# A nanobody against a bacterial SCP orthologue domain

A loop proline stands out at this site, offering a rigid, nonpolar ring for a binder to rest against. It belongs to the target, a bacterial SCP orthologue domain-containing protein from Bifidobacteriaceae.

Target sequence: MSVILERDIKRGQCAWQSWRESAIKALGDGVEATQINSNILNISLSDEALAVRYSLYLLENKVPGCAVEVRVAPFGAVKILEGPASDPHNLTPPDVIELEPKVWLRLASGVTKWHQEQDFGNISAIGERDDLSDILPL

Starting nanobody: ELQLVESGGGLVQAGGSLTVSCAASGRTSSINTMGWSRQAPGKERELVAVITLSGRTAYADTVKGRFTISRDNAKNTLYLQMNSLKPEDTAMYYCAASLDPGSFFAYWGQGTQVTVSG

The predicted pose of the binder on its target:
Amino acid sequence: MSVILERDIKRGQCAWQSWRESAIKALGDGVEATQINSNILNISLSDEALAVRYSLYLLENKVPGCAVEVRVAPFGAVKILEGPASDPHNLTPPDVIELEPKVWLRLASGVTKWHQEQDFGNISAIGERDDLSDILPL
Amino acid sequence: ELQLVESGGGLVQAGGSLTVSCAASGRTSSINTMGWSRQAPGKERELVAVITLSGRTAYADTVKGRFTISRDNAKNTLYLQMNSLKPEDTAMYYCAASLDPGSFFAYWGQGTQVTVSG
């Protein structure tokens, strides 16, 4: 199962890189990190969707597994990290982390840190594996 | 194979309203995310609105507050209610679908023309 179509990988990489570069520039221009989003960056819904899907594809490749589902609705979701040895067949539903697209893109690009978004109440997590701070930024 | 057919396009005055629909047929039990894109003459196709199987939505800034995407999963039909229409909304409107929450749109309709006179 792939979060991004193979034909879209190059466009996704470009959209992701553009989002990240624009966000870093906005930080340098004095925009508050937690206020950065696609609207402020003048990035279209289409390019935001591609950036989310490509960055989730990077996450899936970085830490493959099925123990945690990272949901960035409505653009995509991936399962990551190895499950515990006590559930070798993945019969238990994965732990869930749910993020808005702007929050995911900020975290993935390093614009914000996990604790900043968590303190703002922007991270919805269910389960024991509810902290990706050691894995981010991508 | 999954087929998507749009309908409901037409000519409408600026400030008016119009609903476009998209009927899905074939392998409809596999549909996950659906959406609407539009293409004006000489412009690139742009994503307008997206809706997941569970009902989560996203909208382009140019249509937020004016357009509403919805779906009827029992009828395999997608809707776009367009209010407060502007001449800039004139475009061919395309229905799109993906079969997997992890995949971007692979299936497209032929489009329905919306023309806003102003």

Numbering runs sequentially along each chain and follows no antibody scheme. All structures and binding outcomes here are computed predictions, not measurements.

In the starting complex, V50, T52 and A58 of the nanobody's CDR2 gather around that proline, target P74, while binder R56 forms a salt bridge with target E98. Framework residues L47 and A60 lean on the target helix carrying L45 and S46. In CDR3, the backbone of S103 hydrogen-bonds to target R53, and F104 lies against target A49 and R53. Each step mutates the reference, meaning the best nanobody so far.

## CDR1 and CDR3

Step 1 combines T33L in CDR1 with G102E in CDR3, and the result is a poorer predicted binder. In the reference, binder T33 only grazes target P74, and binder G102 brushes target S2, V3, R53 and A77. The variant cannot be placed reliably, so its contacts are unknown. Both mutations add bulk close to the target, and one adds charge, but either could be responsible.

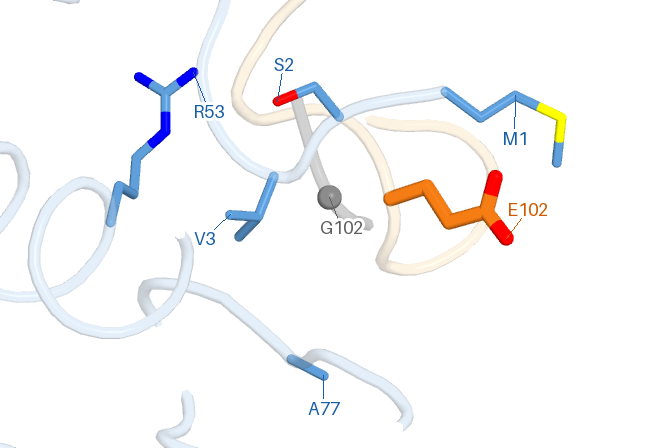
G102E near target M1, S2, V3, R53 and A77, with the old side chain gray, the new one orange and target residues blue. Each close-up shows one of several predicted models, with close polar atoms joined by dashes; the discussion ignores those that don't recur across predictions.

Step 2, A106D in CDR3, leaves predicted binding about the same. The alanine skims target L5, and the aspartate skims target M1 and L5. The new carboxylate gains no charged partner in this pose, which may be why it makes little difference. The starting design remains the reference.

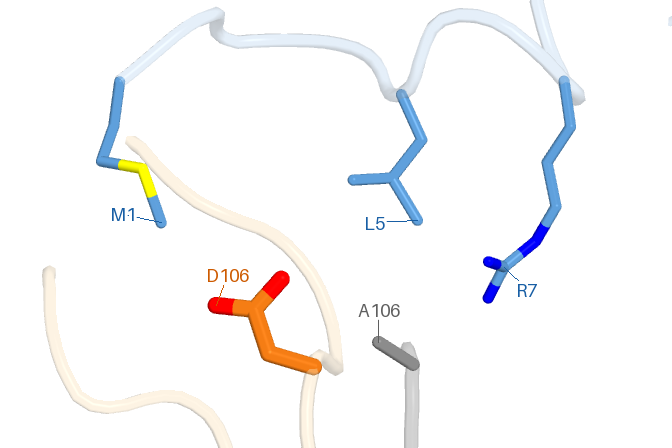
A106D with target M1, L5 and R7.

## Around the target's proline loop

Step 3 makes T52D in CDR2 and yields a poorer predicted binder. The threonine rests against target P74, whereas the aspartate variant has no dependable modelled position. A charge beside a nonpolar ring may be costly in this particular setting, though there are no new contacts to confirm that.

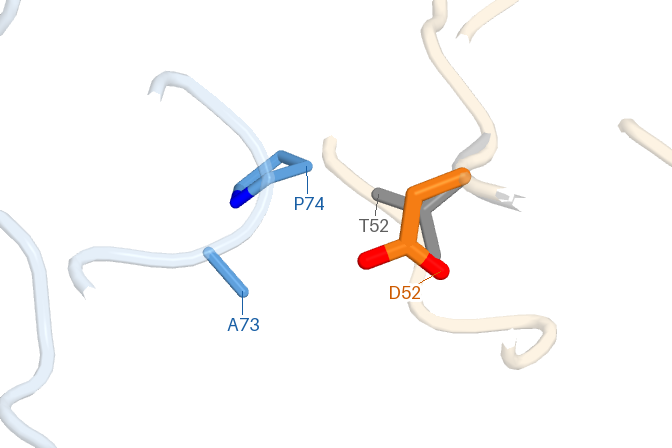
T52D laid onto the reference pose, beside target A73 and P74.

With R56E, also in CDR2, step 4 produces a poorer predicted binder. The arginine pairs with target E98, and after the charge reversal no convincing complex emerges. The likely reason is that an attraction has become a repulsion between carboxylates.

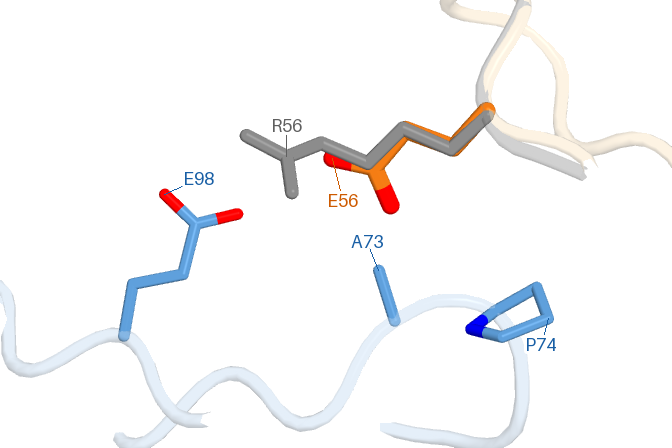
R56E laid onto the reference pose, with target A73, P74 and E98.

Step 5 puts D100Y/P101W into CDR3, giving a comparable predicted binder that is not carried forward. Binder D100 originally just reaches target M1, and binder P101 just reaches target G76 and A77. The tyrosine now sits firmly against target M1, and the tryptophan against target R71 and A77. Extra contact need not bring a gain: here it may be offset by losing the proline's rigidity or the aspartate's charge.

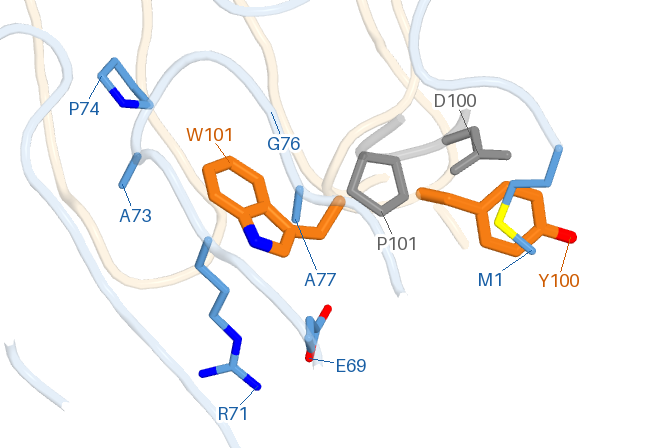
D100Y/P101W with target residues including M1, R71, G76 and A77.

In step 6, the CDR2 mutation A58W makes a poorer predicted binder. The alanine's methyl group fits against target P74, and the tryptophan variant cannot be positioned with confidence. An indole probably needs more room than this spot offers, so the alanine stays.

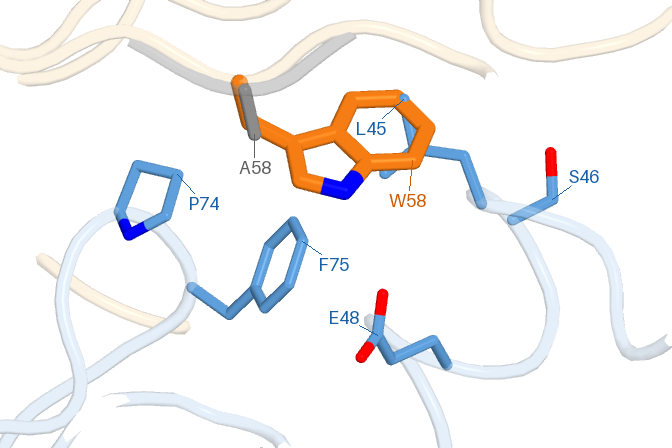
A58W laid onto the reference pose, among target L45, S46, E48, P74 and F75.

## CDR3 and the target's N-terminus

Step 7 introduces G102N/F104H, and this better predicted binder becomes the reference. Where the glycine made only glancing contact, binder N102 hydrogen-bonds to the backbone of target S2 and A77 and nestles against target V3 and G76. Its own backbone bonds to target R53. Binder H104 gives up the phenylalanine's contact with target A49, keeps that with R53, lies along I4 and L5, and bonds to the backbone of S2 and V3. Between them, binder S103 gains a hydrogen bond to the backbone of target P74.

Amide and imidazole groups can both donate and accept hydrogen bonds, which suits exposed main chain. Together they appear to tie the target's N-terminus and the strand after its proline to the same binder loop. This step alone cannot divide the credit between them.

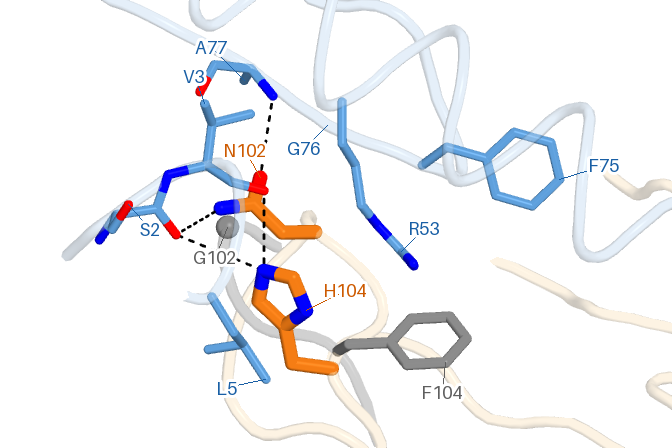
G102N/F104H, with the old binder laid onto the new pose, near target S2, V3, L5, R53, G76 and A77.

Step 8 tries N102E and gives a far poorer predicted binder. The asparagine's bridge between target S2 and A77 gives way to an uncertain pose. Glutamate is longer and charged, and its side chain cannot donate a hydrogen bond, so it plausibly fails to match the backbone groups there.

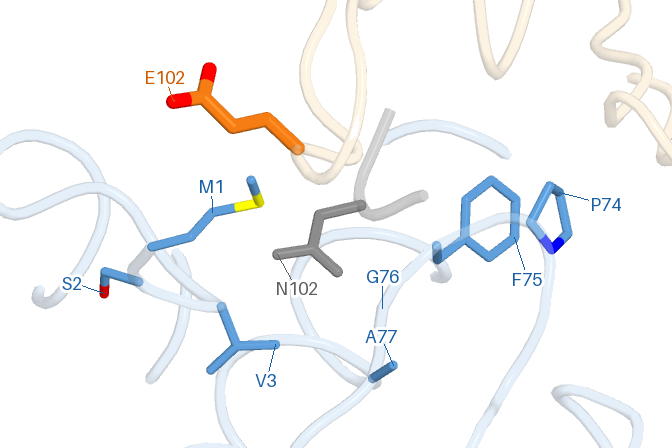
N102E laid onto the reference pose, near target S2, V3, G76 and A77.

The P101N/S103N variant of step 9 is a poorer predicted binder. Binder position 101 stays marginal, going from faint contact with target P74 and G76 to G76 alone. At binder position 103, the hydrogen bonds to target R53 and P74 fade into light touches on those residues and F75. Binder H104 also stops leaning on target R53. The lost bonds suggest that the serine matters, but removing the proline could also loosen the loop.

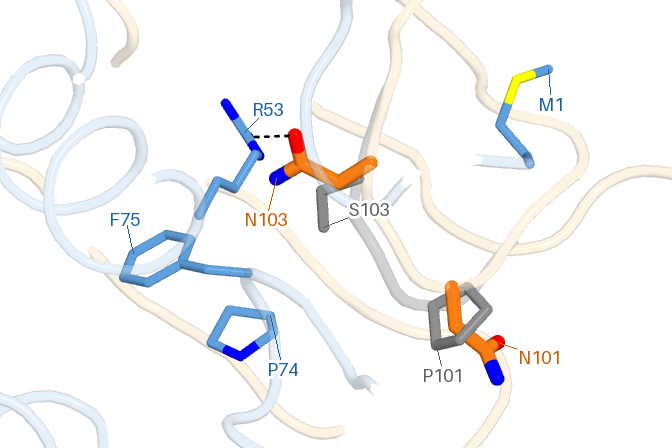
P101N/S103N with target M1, R53, P74 and F75.

Step 10, N102M, results in a much poorer predicted binder, with no trustworthy placement. Methionine could in principle offer nonpolar contact to target V3, but it is longer than asparagine and has no amide for the backbone of target S2 and A77.

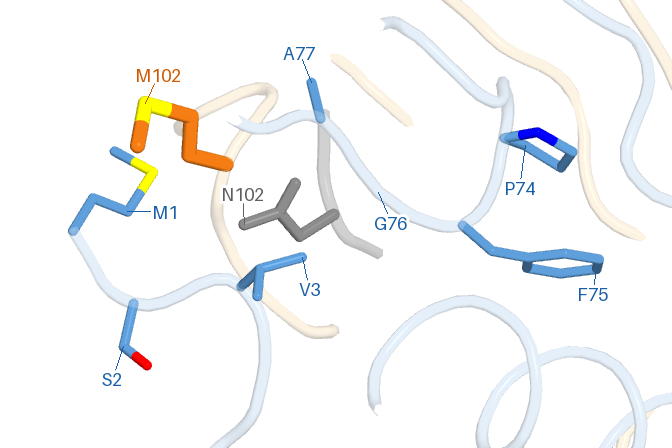
N102M laid onto the reference pose, near target S2, V3, G76 and A77.

N102T, in step 11, is also a far poorer predicted binder, and its contacts cannot be read reliably. Threonine is polar and close to asparagine in size, but it branches next to the main chain. Its hydroxyl probably cannot span the gap between target S2 and A77.

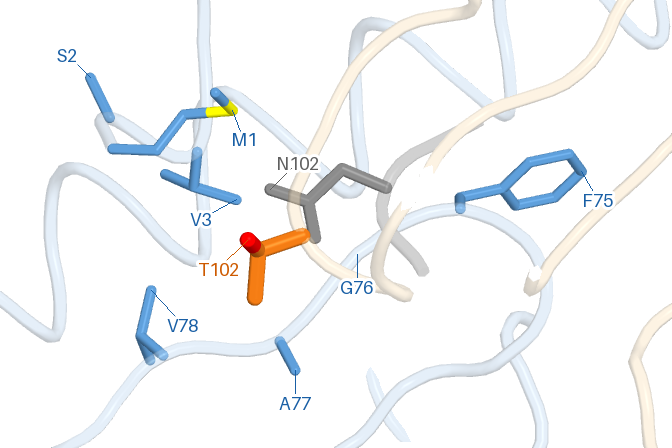
N102T with target S2, V3, G76, A77 and V78.

Step 12 makes N102S, again a much poorer predicted binder whose pose is unresolved. Serine is small, so crowding alone is unlikely to explain this series. What glutamate, methionine, threonine and serine all lack is an amide held at asparagine's distance from the main chain, and that seems to be what the site selects.

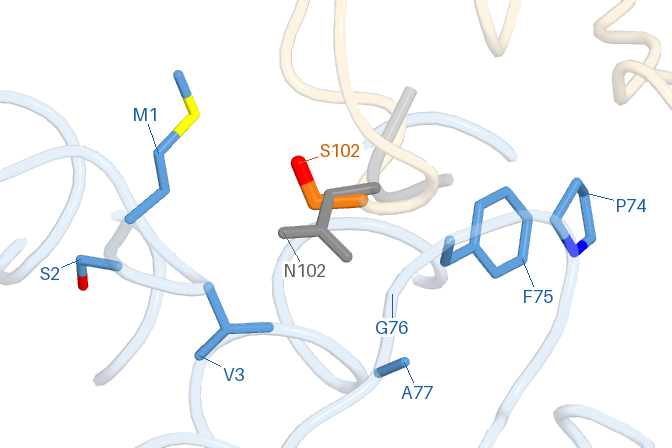
N102S with target S2, V3, G76 and A77.

In step 13, S103F/H104I leaves the nanobody a far poorer predicted binder. The reference uses these positions to bond to the backbone of target P74, S2 and V3, and the variant finds no well-defined pose. Neither new side chain can form such bonds, and the phenylalanine adds considerable bulk, but their effects cannot be separated.

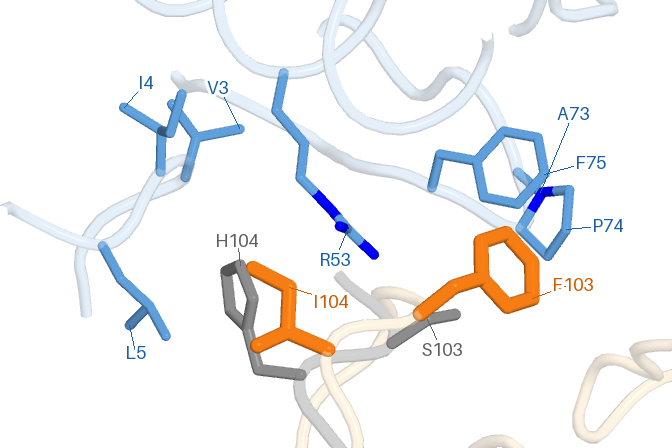
S103F/H104I laid onto the reference pose, near target V3, I4, L5, R53 and P74.

Step 14 pairs T33L in CDR1 with H104F, and a much poorer predicted binder results. Binder T33 has only slight contact with target P74, whereas binder H104 is closely engaged with the target's N-terminus and R53. That makes the histidine's loss the likelier cause, although a double mutation with no reliable structure cannot establish it. The reference is still the G102N/F104H design.

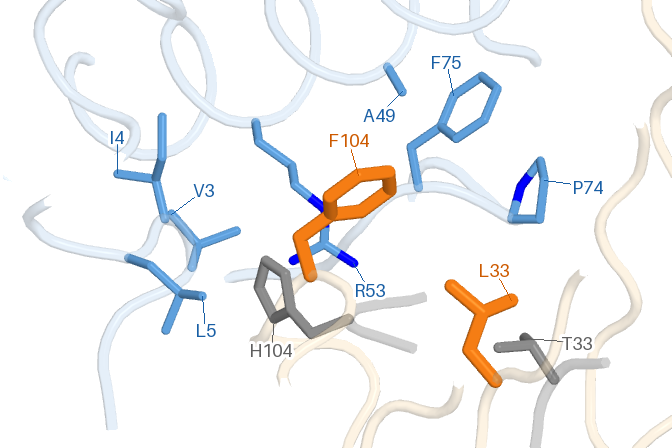
T33L/H104F with target V3, I4, L5, A49, R53 and P74.

## Across CDR3 and CDR2

Step 15 applies A106D to this reference and gives a better predicted binder, which is carried forward. The alanine has no lasting contact with the target, but the aspartate forms a salt bridge with target R7, in a helix just past the N-terminal loop. Binder R56 also gains contact with target A73. The same mutation was neutral in step 2, so the remodelled CDR3 presumably brings the carboxylate within reach of the arginine.

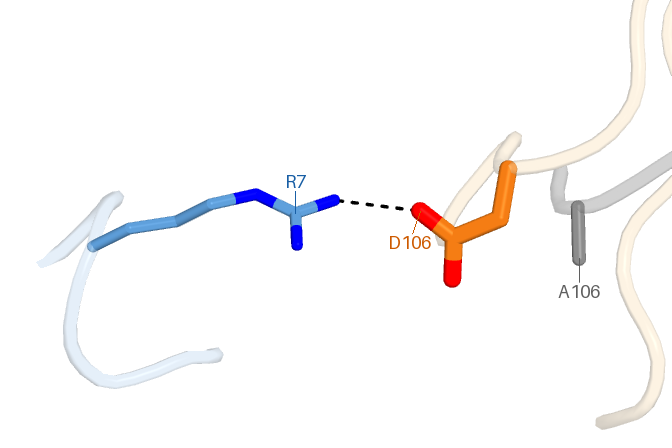
A106D with target R7.

Step 16 adds T52D in CDR2, making a far better predicted binder and the new reference. The aspartate rests against target P74 just as the threonine did, and binder S103 loses its backbone hydrogen bond to target R53. These contacts do not explain the gain. Comparison with step 3 does show that one mutation can have opposite predicted effects, depending on the sequence of another loop.

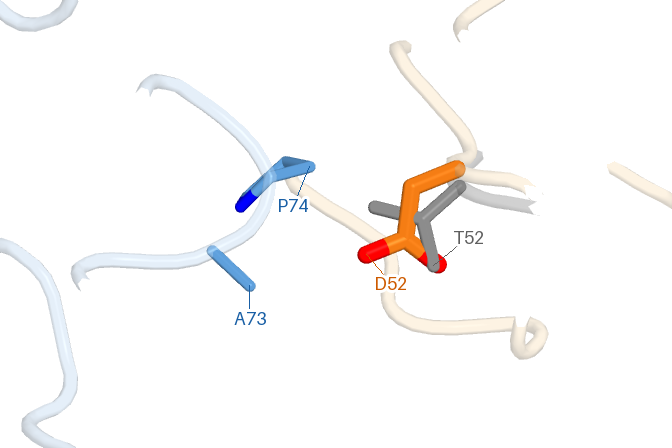
T52D beside target A73 and P74.

Step 17 tests H104F alone, and the variant is a far poorer predicted binder. In the reference, the histidine hydrogen-bonds to target R53 and the backbone of target S2 while lying along I4 and L5. The phenylalanine returns to target A49 and R53. Binder S103 picks up contact with target L5 and regains its bond to R53, but binder N102 loses its bond to target A77, and binder D100 loses its hold on target M1. This isolates the histidine's contribution, and suggests that its polar ring also helps align its neighbours.

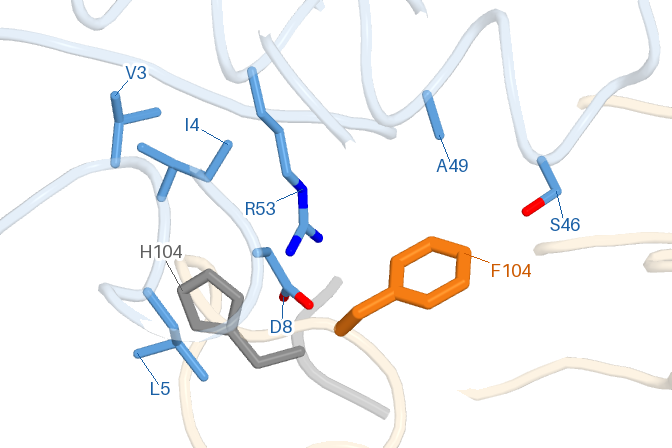
H104F with target V3, I4, L5, A49 and R53.

With S54L in CDR2, step 18 gives neither a better nor a poorer predicted binder. Neither side chain keeps in contact with the target, which probably explains the indifference. The serine stays.

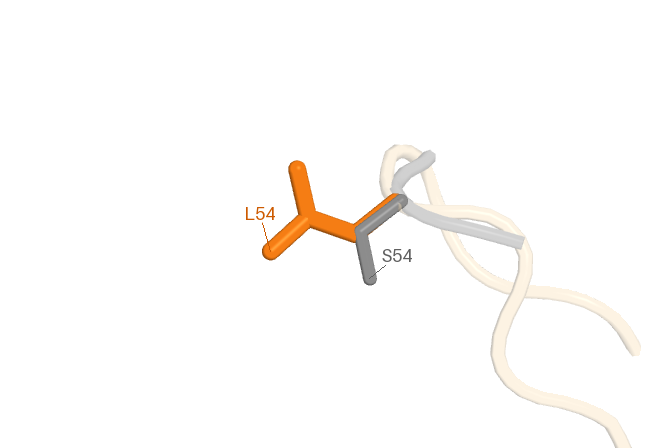
S54L, with no target residue close enough to be drawn.

## The whole interface

The best design is that of step 16, carrying T52D/G102N/F104H/A106D. It is a far better predicted binder than the start, and its interface is modelled with confidence.

Final nanobody: ELQLVESGGGLVQAGGSLTVSCAASGRTSSINTMGWSRQAPGKERELVAVIDLSGRTAYADTVKGRFTISRDNAKNTLYLQMNSLKPEDTAMYYCAASLDPNSHFDYWGQGTQVTVSG

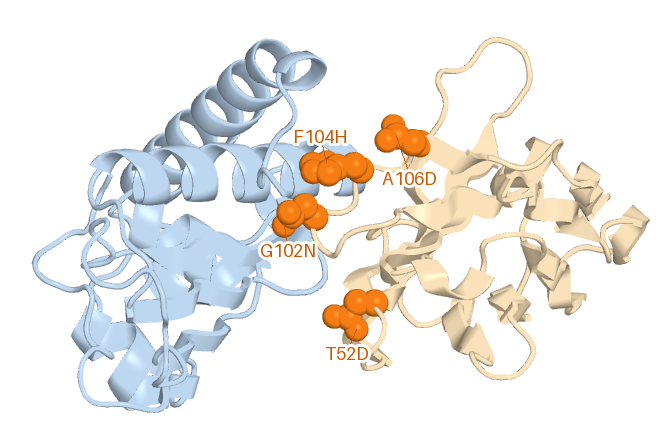
The final complex, with the target pale blue, the binder pale orange and side chains that differ from the start as orange spheres.

The predictions favor a CDR3 that meets the target's exposed backbone with precisely sized polar groups. Binder position 102 wants asparagine to bridge target S2 and A77, and position 104 wants histidine to engage the target's N-terminus and R53. Serine at 103 bonds to the backbone of target P74, although it is never varied alone. With that loop in place, aspartate at 106 pairs with target R7.

Around target P74, the predictions favor a compact CDR2 surface of V50, D52 and A58, with the aspartate helping only alongside the remodelled CDR3. Binder R56 supplies a positive charge for target E98. Framework L47 rests on target L45 and S46, and framework D61 on target N39, though these, like binder V50, are untested by mutation.

Larger hydrophobic side chains at binder position 54, or at 100 and 101 together, bring no predicted gain. The changes to avoid in the binder are a bulky ring at 58, a negative charge at 56, and the loss of the amide at 102 or the imidazole at 104.